# Varying a minibinder against a Desulfovibrio acyl carrier protein

Target, the acyl carrier protein from Desulfovibrio: MTHDPILHGVCTVIAEVLDLDAATLTAETYVFRDLDTESIDLLEYSIGMGRHFGIRMQDSVAFLKDLRVHIAHADSQAEDTNEEQLGGEQFTGNQSNLPHARRDQRITHLRTVYPHLTEERLAAMLDDLAASTNARPVLRIGDIAAYVRHALKK

Starting binder, 70 residues: NDDEEFYYMLRKLSELVKRYEDAAESGSGEVEEVKREFEEFKPEFYERVKGHKDYEYAKELMEKFEEYMQ

Co-folded model of the target and the binder:
């Protein structure tokens, strides 16, 4: 929708850095997979958005830099919990090593790290990572817009 | 030529940023090596880009990268 000034501003900054037409960008556009974003471009996006919106960007959160580290951290916590429970008794009904239990634990942890993202978006990111043979980052323009919107509420 | 040197130094910065991101993504010990190289690179960068019309932007990029590595 052309009525989202935060999304529009994010698209404008990205388009200026990459010398693109902002009208071709949407919330669903992958920052790395769909665009020729290089690592240094993220720093330019951060500077540009900081100026445009009058905020100080926390790049690691805004650009999902440590996403895989946080997924691994959530998995490690699940393993610790399982070892503690299995040391005493067997559970026959619900095991935390099942794919859906691991997914729920990952989402719970990621919500604490990325409070600007909805549970639905976090779930979609995990599904995307699981389905993709391309290891390129899952970051979408909409994720950055959500970060900016959250930062502006302060 | 001021522009040639300026863009050369920006290209070197871009290479460091990419190396950092690749090393950080893989959990490689190269992250610490990139940080050491950056500390040696930093004074050379500022010396060679000072006086260029876009110096303040280049300085801002360096500061963002330094923050990014924290």
């Amino acid at each position: 929708m052309t009525h989202d000034p935060i999304l529009h501003g994010v698209c404008t900054v990205i388009a200026e850095v990459l010398d693109l037409d902002a009208a071709t960008l949407t919330a669903e556009t992958y920052v790395f997979r769909d665009l020729d974003t290089e690592s240094i471009d993220l720093l330019e996006y951060s500077i540009g958005m900081g100026r445009h919106f009058g905020i100080r960007m926390q790049d690691s959160v805004a650009f999902l830099k440590d996403l895989r580290v946080h997924i691994a951290h959530a998995d490690s916590q699940a393993e610790d919990t399982n070892e503690e429970q299995l040391g005493g008794e067997q559970f026959t009904g619900n095991q935390s090593n099942l794919p859906h239990a691991r997914r729920d634990q990952r989402i719970t942890h990621l919500r604490t790290v990325y409070p600007h993202l909805t549970e639905e978006r976090l779930a979609a990111m995990l599904d995307d990572l699981a389905a993709s043979t391309n290891a390129r980052p899952v970051l979408r323009i909409g994720d950055i817009a959500a970060y900016v919107r959250h930062a502006l509420k302060k | 030529n001021d522009d040639e040197e300026f863009y050369y130094m920006l290209r070197k910065l871009s290479e460091l940023v990419k190396r950092y991101e690749d090393a950080a993504e893989s959990g490689s010990g190269e992250v610490e090596e990139v940080k050491r190289e950056f500390e040696e690179f930093k004074p050379e960068f500022y010396e060679r880009v000072k006086g260029h019309k876009d110096y303040e932007y280049a300085k801002e990029l360096m500061e963002k990268f330094e923050e990014y590595m924290q």

The binder's first and third helices lay against a largely helical site. The target's I40, L43 and I47 formed a nonpolar strip, bordered by its polar S39, E44, S46, R51, R56, D59 and K65. Every structure here, and every gain, loss or tie, was a computational estimate rather than a measurement. Each variant was made from the incumbent, the best design so far, and compared with it.

## V17→N, E60→V and K64→R

The binder's V17, in helix 1, touched the target's S39 and L43. In helix 3, E60 met the target's I47 and R51, while K64 crossed its L43 and I47 to bond with S46, D59 and the M57 backbone. The variant's predicted grip loosened greatly. No reliable pose emerged, and no single change could be blamed.

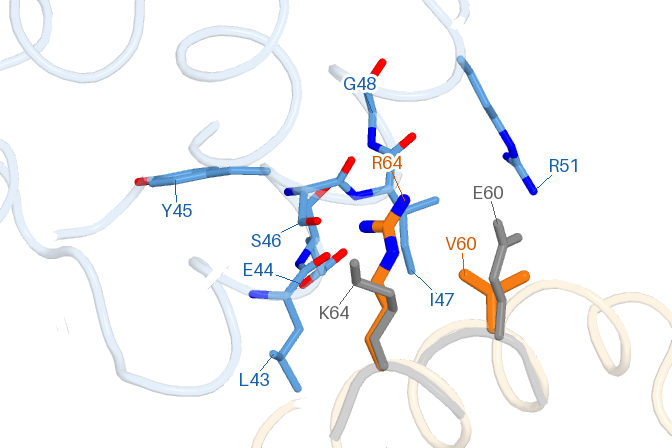
K64→R and E60→V overlaid on the earlier pose near target L43, S46, I47 and R51, with old side chains gray, new ones orange and target residues blue. In every panel, a dashed line is a polar contact in that particular model; the text follows the consensus of the predictions, so the two can differ.

## K64→S

Here the binder's K64, salt-bridged to target D59, was changed alone. Predicted affinity declined steeply. The model could not place the binder with confidence; serine was probably too short to cover the strip and reach the polar groups beyond.

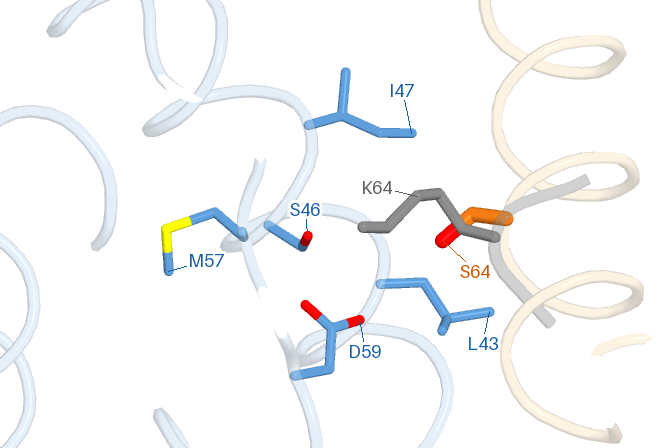
K64→S beside target L43, S46, I47, M57 and D59.

## E60→L

The binder's E60 rested on target I47 and formed a salt bridge with R51. In the computational screen, E60→L was predicted to strengthen binding, and it joined the incumbent. Leucine gave up the bridge but kept the I47 contact, suggesting that nonpolar cover mattered more here than an ion pair.

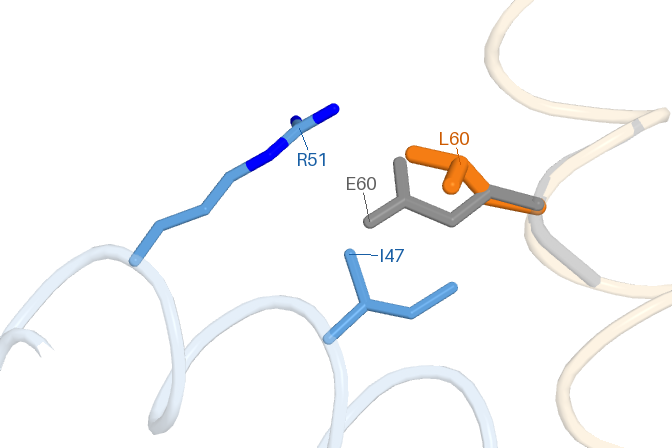
E60→L beside target I47 and R51.

## A24→F and E25→R

Neither of these helix 1 residues touched the target steadily. The variant was modelled as a tighter binder than the incumbent, and both changes were carried forward. F24 leaned on the target's K65, and R25 grazed its A135 and P137. The wider footprint may have helped, though neither change was isolated.

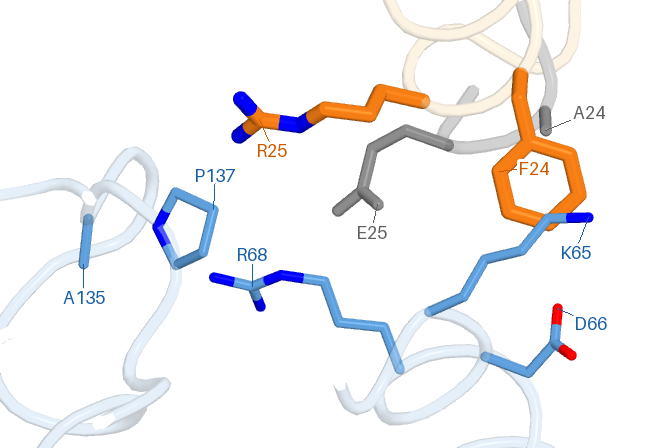
A24→F and E25→R near target K65, R68, A135 and P137.

## E21→D, F24→A and K64→R

The binder's E21 touched target S39, F24 touched target K65, and K64 reached across the strip to target D59. Set against the incumbent, the variant's predicted affinity came out ahead, and all three changes were kept.

D21 hydrogen-bonded to S39, and the restored A24 still met K65. R64 retained lysine's contacts despite nearing the target's like-charged R56. The binder's R25 now lay against target F32 and K65 and bonded to the F63 backbone. This closer seating of helix 1 may have explained the gain, which could not be assigned to one change.

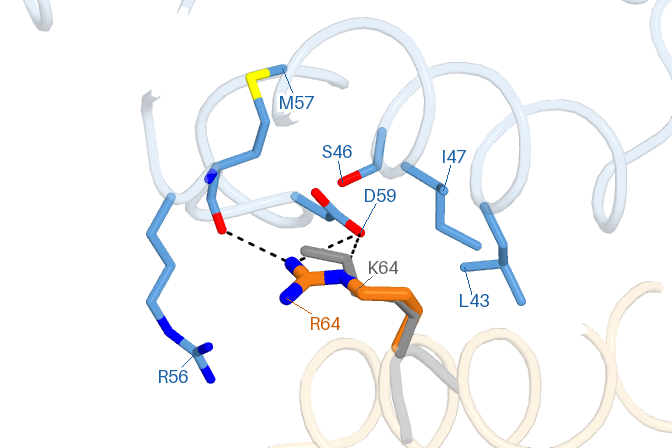
K64→R among target L43, S46, I47, R56, M57 and D59.

## V17→T, R64→K and F65→H

The binder's V17 now touched target S39, I40 and L43, while R64 and F65 also covered L43. The modelled grip loosened sharply, and the pose became uncertain. Lysine had served at position 64 before, so the added polarity at 17 and 65 was the likelier cause.

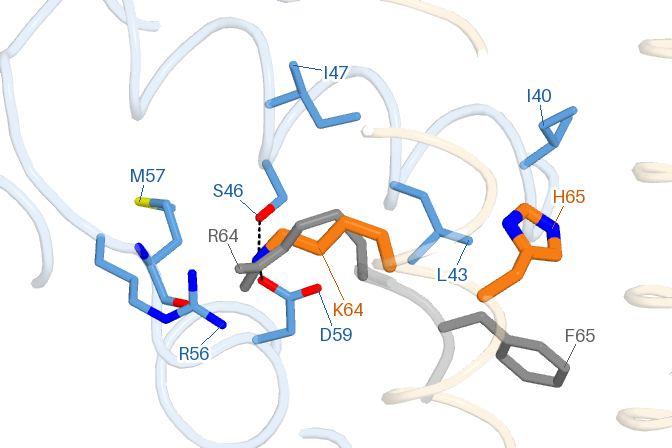
R64→K and F65→H near target I40, L43, S46 and D59.

## Y20→D, R25→K and L60→I

The binder's Y20 hydrogen-bonded to target K65, R25 bonded to the target's F63 backbone, and L60 covered target I47. Predicted affinity fell far below the incumbent's. D20 formed a salt bridge with K65, K25 lost the F63 bond, and I60 still met I47. The binder's Y57 and L61 left I47, and L61 also left L43, so the new ion pair apparently could not offset poorer packing.

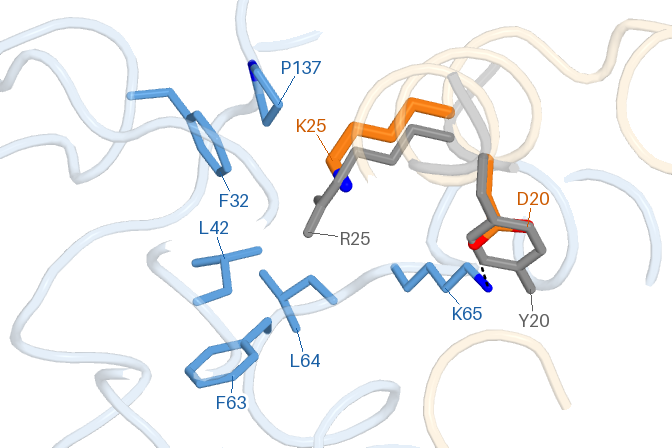
R25→K and Y20→D near target F32, F63, K65 and P137.

## L13→F and Y68→M

In helix 1, L13 touched target I40; in helix 3, Y68 spanned target L43, D59, S60 and K65. The pair was predicted to weaken binding greatly. F13 added a contact with L43, but M68 retained only K65, and the binder's Y20 lost its hydrogen bond. Losing tyrosine's broad ring may have outweighed the extra reach at 13.

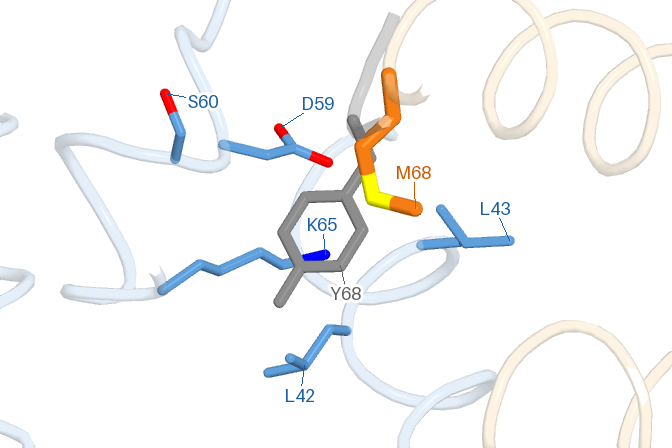
Y68→M beside target L43, D59, S60 and K65.

## M69→L

The binder's M69, near the end of helix 3, only brushed target K65. The variant was computed to bind about as tightly as the incumbent and was not adopted. Leucine made no lasting contact, as befitted a peripheral position.

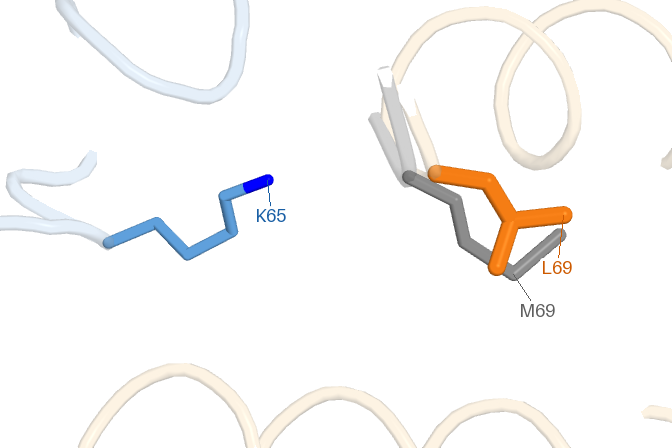
M69→L near target K65.

## R25→E and Y68→F

The binder's R25 lay among target F32, F63, K65 and P137, and Y68 stretched from target L43 to K65. Predicted affinity came out far behind the incumbent's. E25 traded arginine's contacts for a salt bridge to target R136, which the binder's D21 also engaged. F68 kept most of tyrosine's contacts but lost target S60. The rearrangement around 25 seemed the likelier cause, though the hydroxyl at 68 might also have mattered.

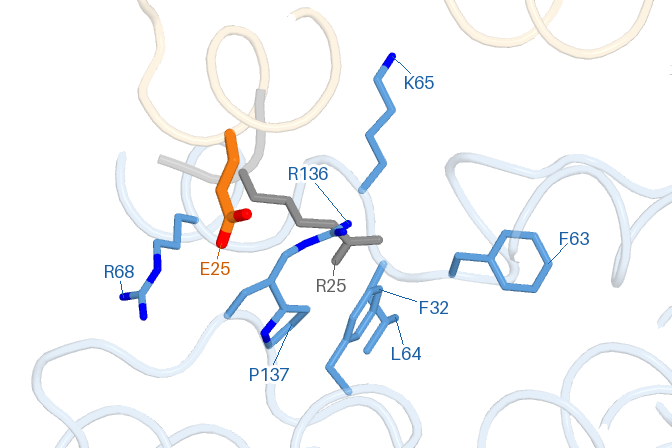
R25→E near target F32, F63, K65, R136 and P137.

## V17→Q

The binder's V17 sat against target S39, I40 and L43. With glutamine, the predicted grip loosened greatly. No dependable pose was found, probably because a longer, polar side chain fitted this snug, largely nonpolar spot badly.

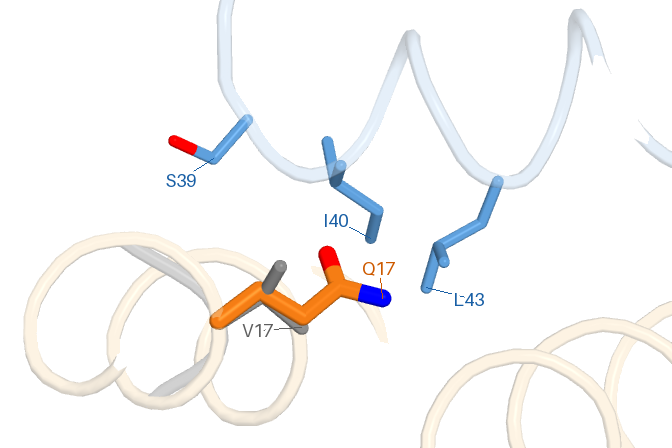
V17→Q overlaid on the earlier pose beside target S39, I40 and L43.

## V17→Y

The same valine, facing target S39, I40 and L43, was replaced by an aromatic residue. Modelled affinity declined sharply. Y17 reached target L42 but left I40, while the binder's L13 lost I40 and D21 lost S39. The ring's bulk appeared to displace helix 1.

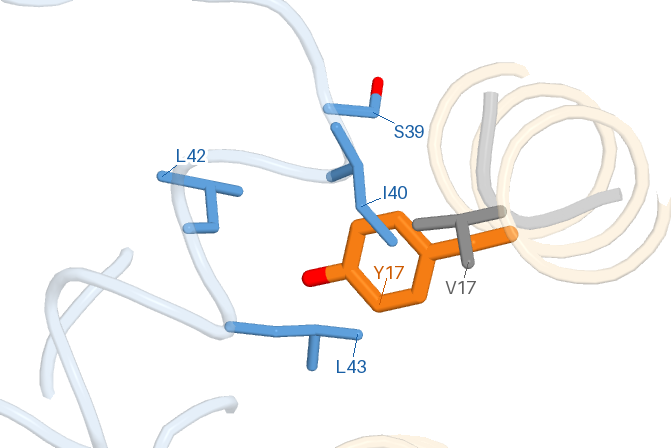
V17→Y beside target S39, I40, L42 and L43.

## Y57→V and E67→L

In helix 3, Y57 hydrogen-bonded to target E44 and touched I47, and E67 paired with target R56. The screen predicted much weaker binding. The binder's placement was uncertain; both changes removed polar partners for the strip's rim, and either could have been responsible.

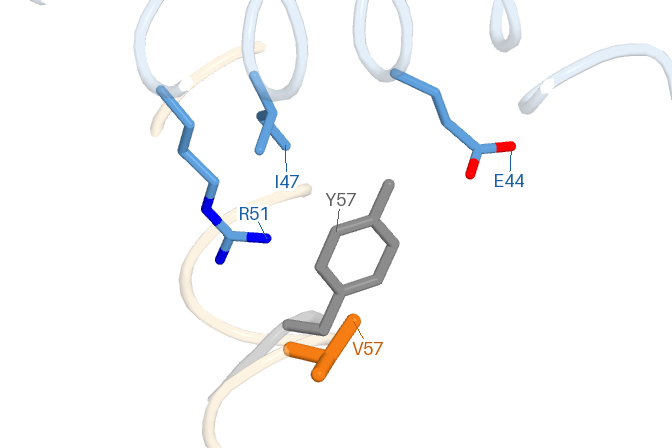
Y57→V overlaid on the earlier pose near target E44, I47 and R51.

## S14→K

The binder's small S14 lay against target I40. The lysine variant was modelled as a far looser binder than the incumbent. K14 kept that contact and formed a salt bridge with target E44, but the binder's L13 lost I40, V17 lost L43, and Y20 lost its bond to K65. Accommodating the long side chain probably unseated helix 1.

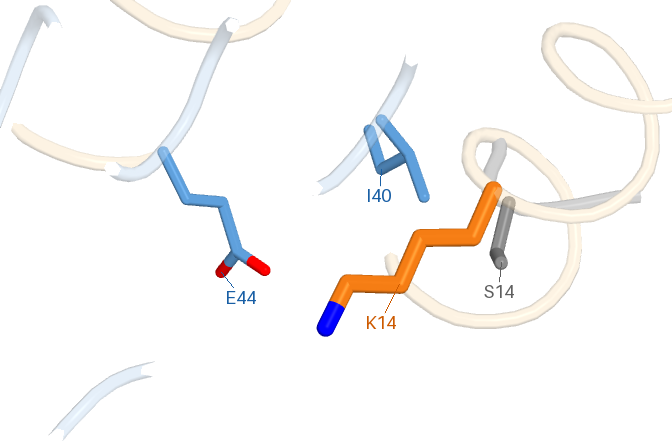
S14→K near target I40 and E44, with the old binder overlaid on the new pose.

## F65→I

The binder's F65 rested on target L43. Against the incumbent, the variant's computed affinity came out far behind. Isoleucine still touched L43, but the binder's L13 and V17 left target I40, and its Y68 now bonded to target S39. The aromatic ring may have been needed to hold both helices in register on the site.

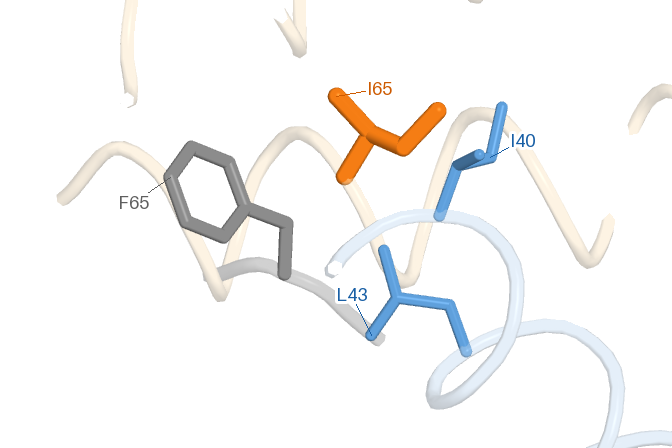
F65→I beside target I40 and L43.

## S14→L, R25→V and E67→Q

The binder's S14 touched target I40, R25 bonded to the target's F63 backbone, and E67 paired with target R56. The predicted grip loosened drastically, leaving no trustworthy pose. Crowding at 14, lost reach at 25 and lost charge at 67 were all plausible causes.

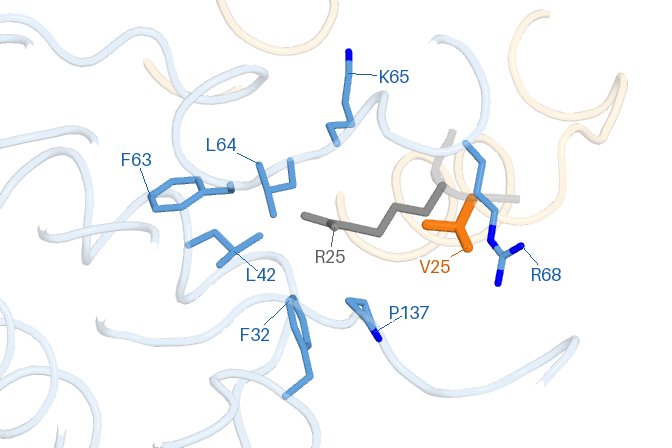
R25→V overlaid on the earlier pose near target F32, F63, K65 and P137.

## D21→N and Y57→F

The binder's D21 and Y57 hydrogen-bonded to target S39 and E44, respectively. Predicted affinity declined steeply, and the model found no convincing arrangement. Phenylalanine lacked the hydroxyl for E44, and asparagine was probably a weaker acceptor for S39, but their effects were not separated.

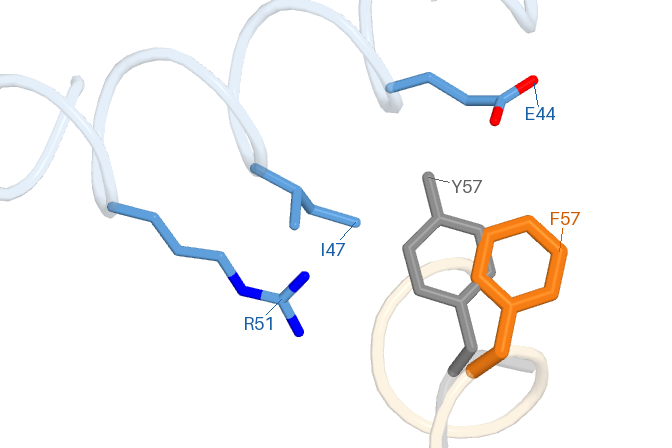
Y57→F overlaid on the earlier pose near target E44, I47 and R51.

## The resulting design

The best design carried E21→D, E25→R, E60→L and K64→R. It was predicted to bind far better than the start, with a confidently modelled interface.

Final binder: NDDEEFYYMLRKLSELVKRYDDAARSGSGEVEEVKREFEEFKPEFYERVKGHKDYEYAKLLMERFEEYMQ

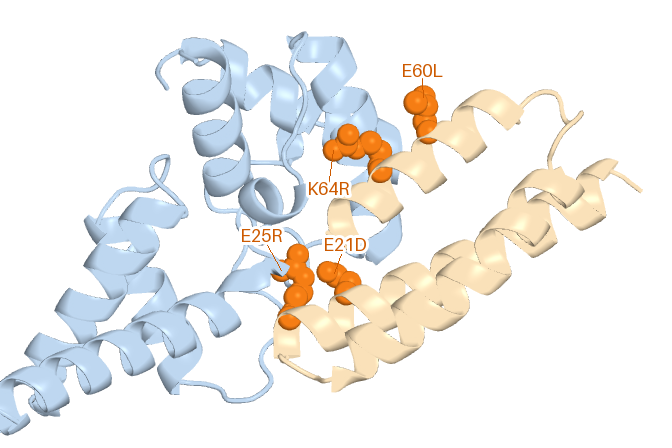
The final complex, with the target pale blue, the binder pale orange and side chains differing from the start as orange spheres.

## What the target wanted

The predictions favored close nonpolar cover of the target's I40, L43 and I47. On the binder, that meant a small residue at 14, compact valine at 17, leucine at 60 and aromatic F65, with L13 and L61 alongside. Position 64 called for a long, positive side chain crossing the strip to the target's S46, M57 backbone and D59.

At the rim, the favored design paired D21 with target S39, Y57 with target E44 and E67 with target R56, and set Y20, R25 and Y68 around target K65. These preferences were less certain, having been tested only in combinations.

The predictions argued against polarity or bulk at binder position 17, a long side chain at 14, a short one at 64 and loss of the ring at 65. New salt bridges did not rescue variants that had lost packing elsewhere.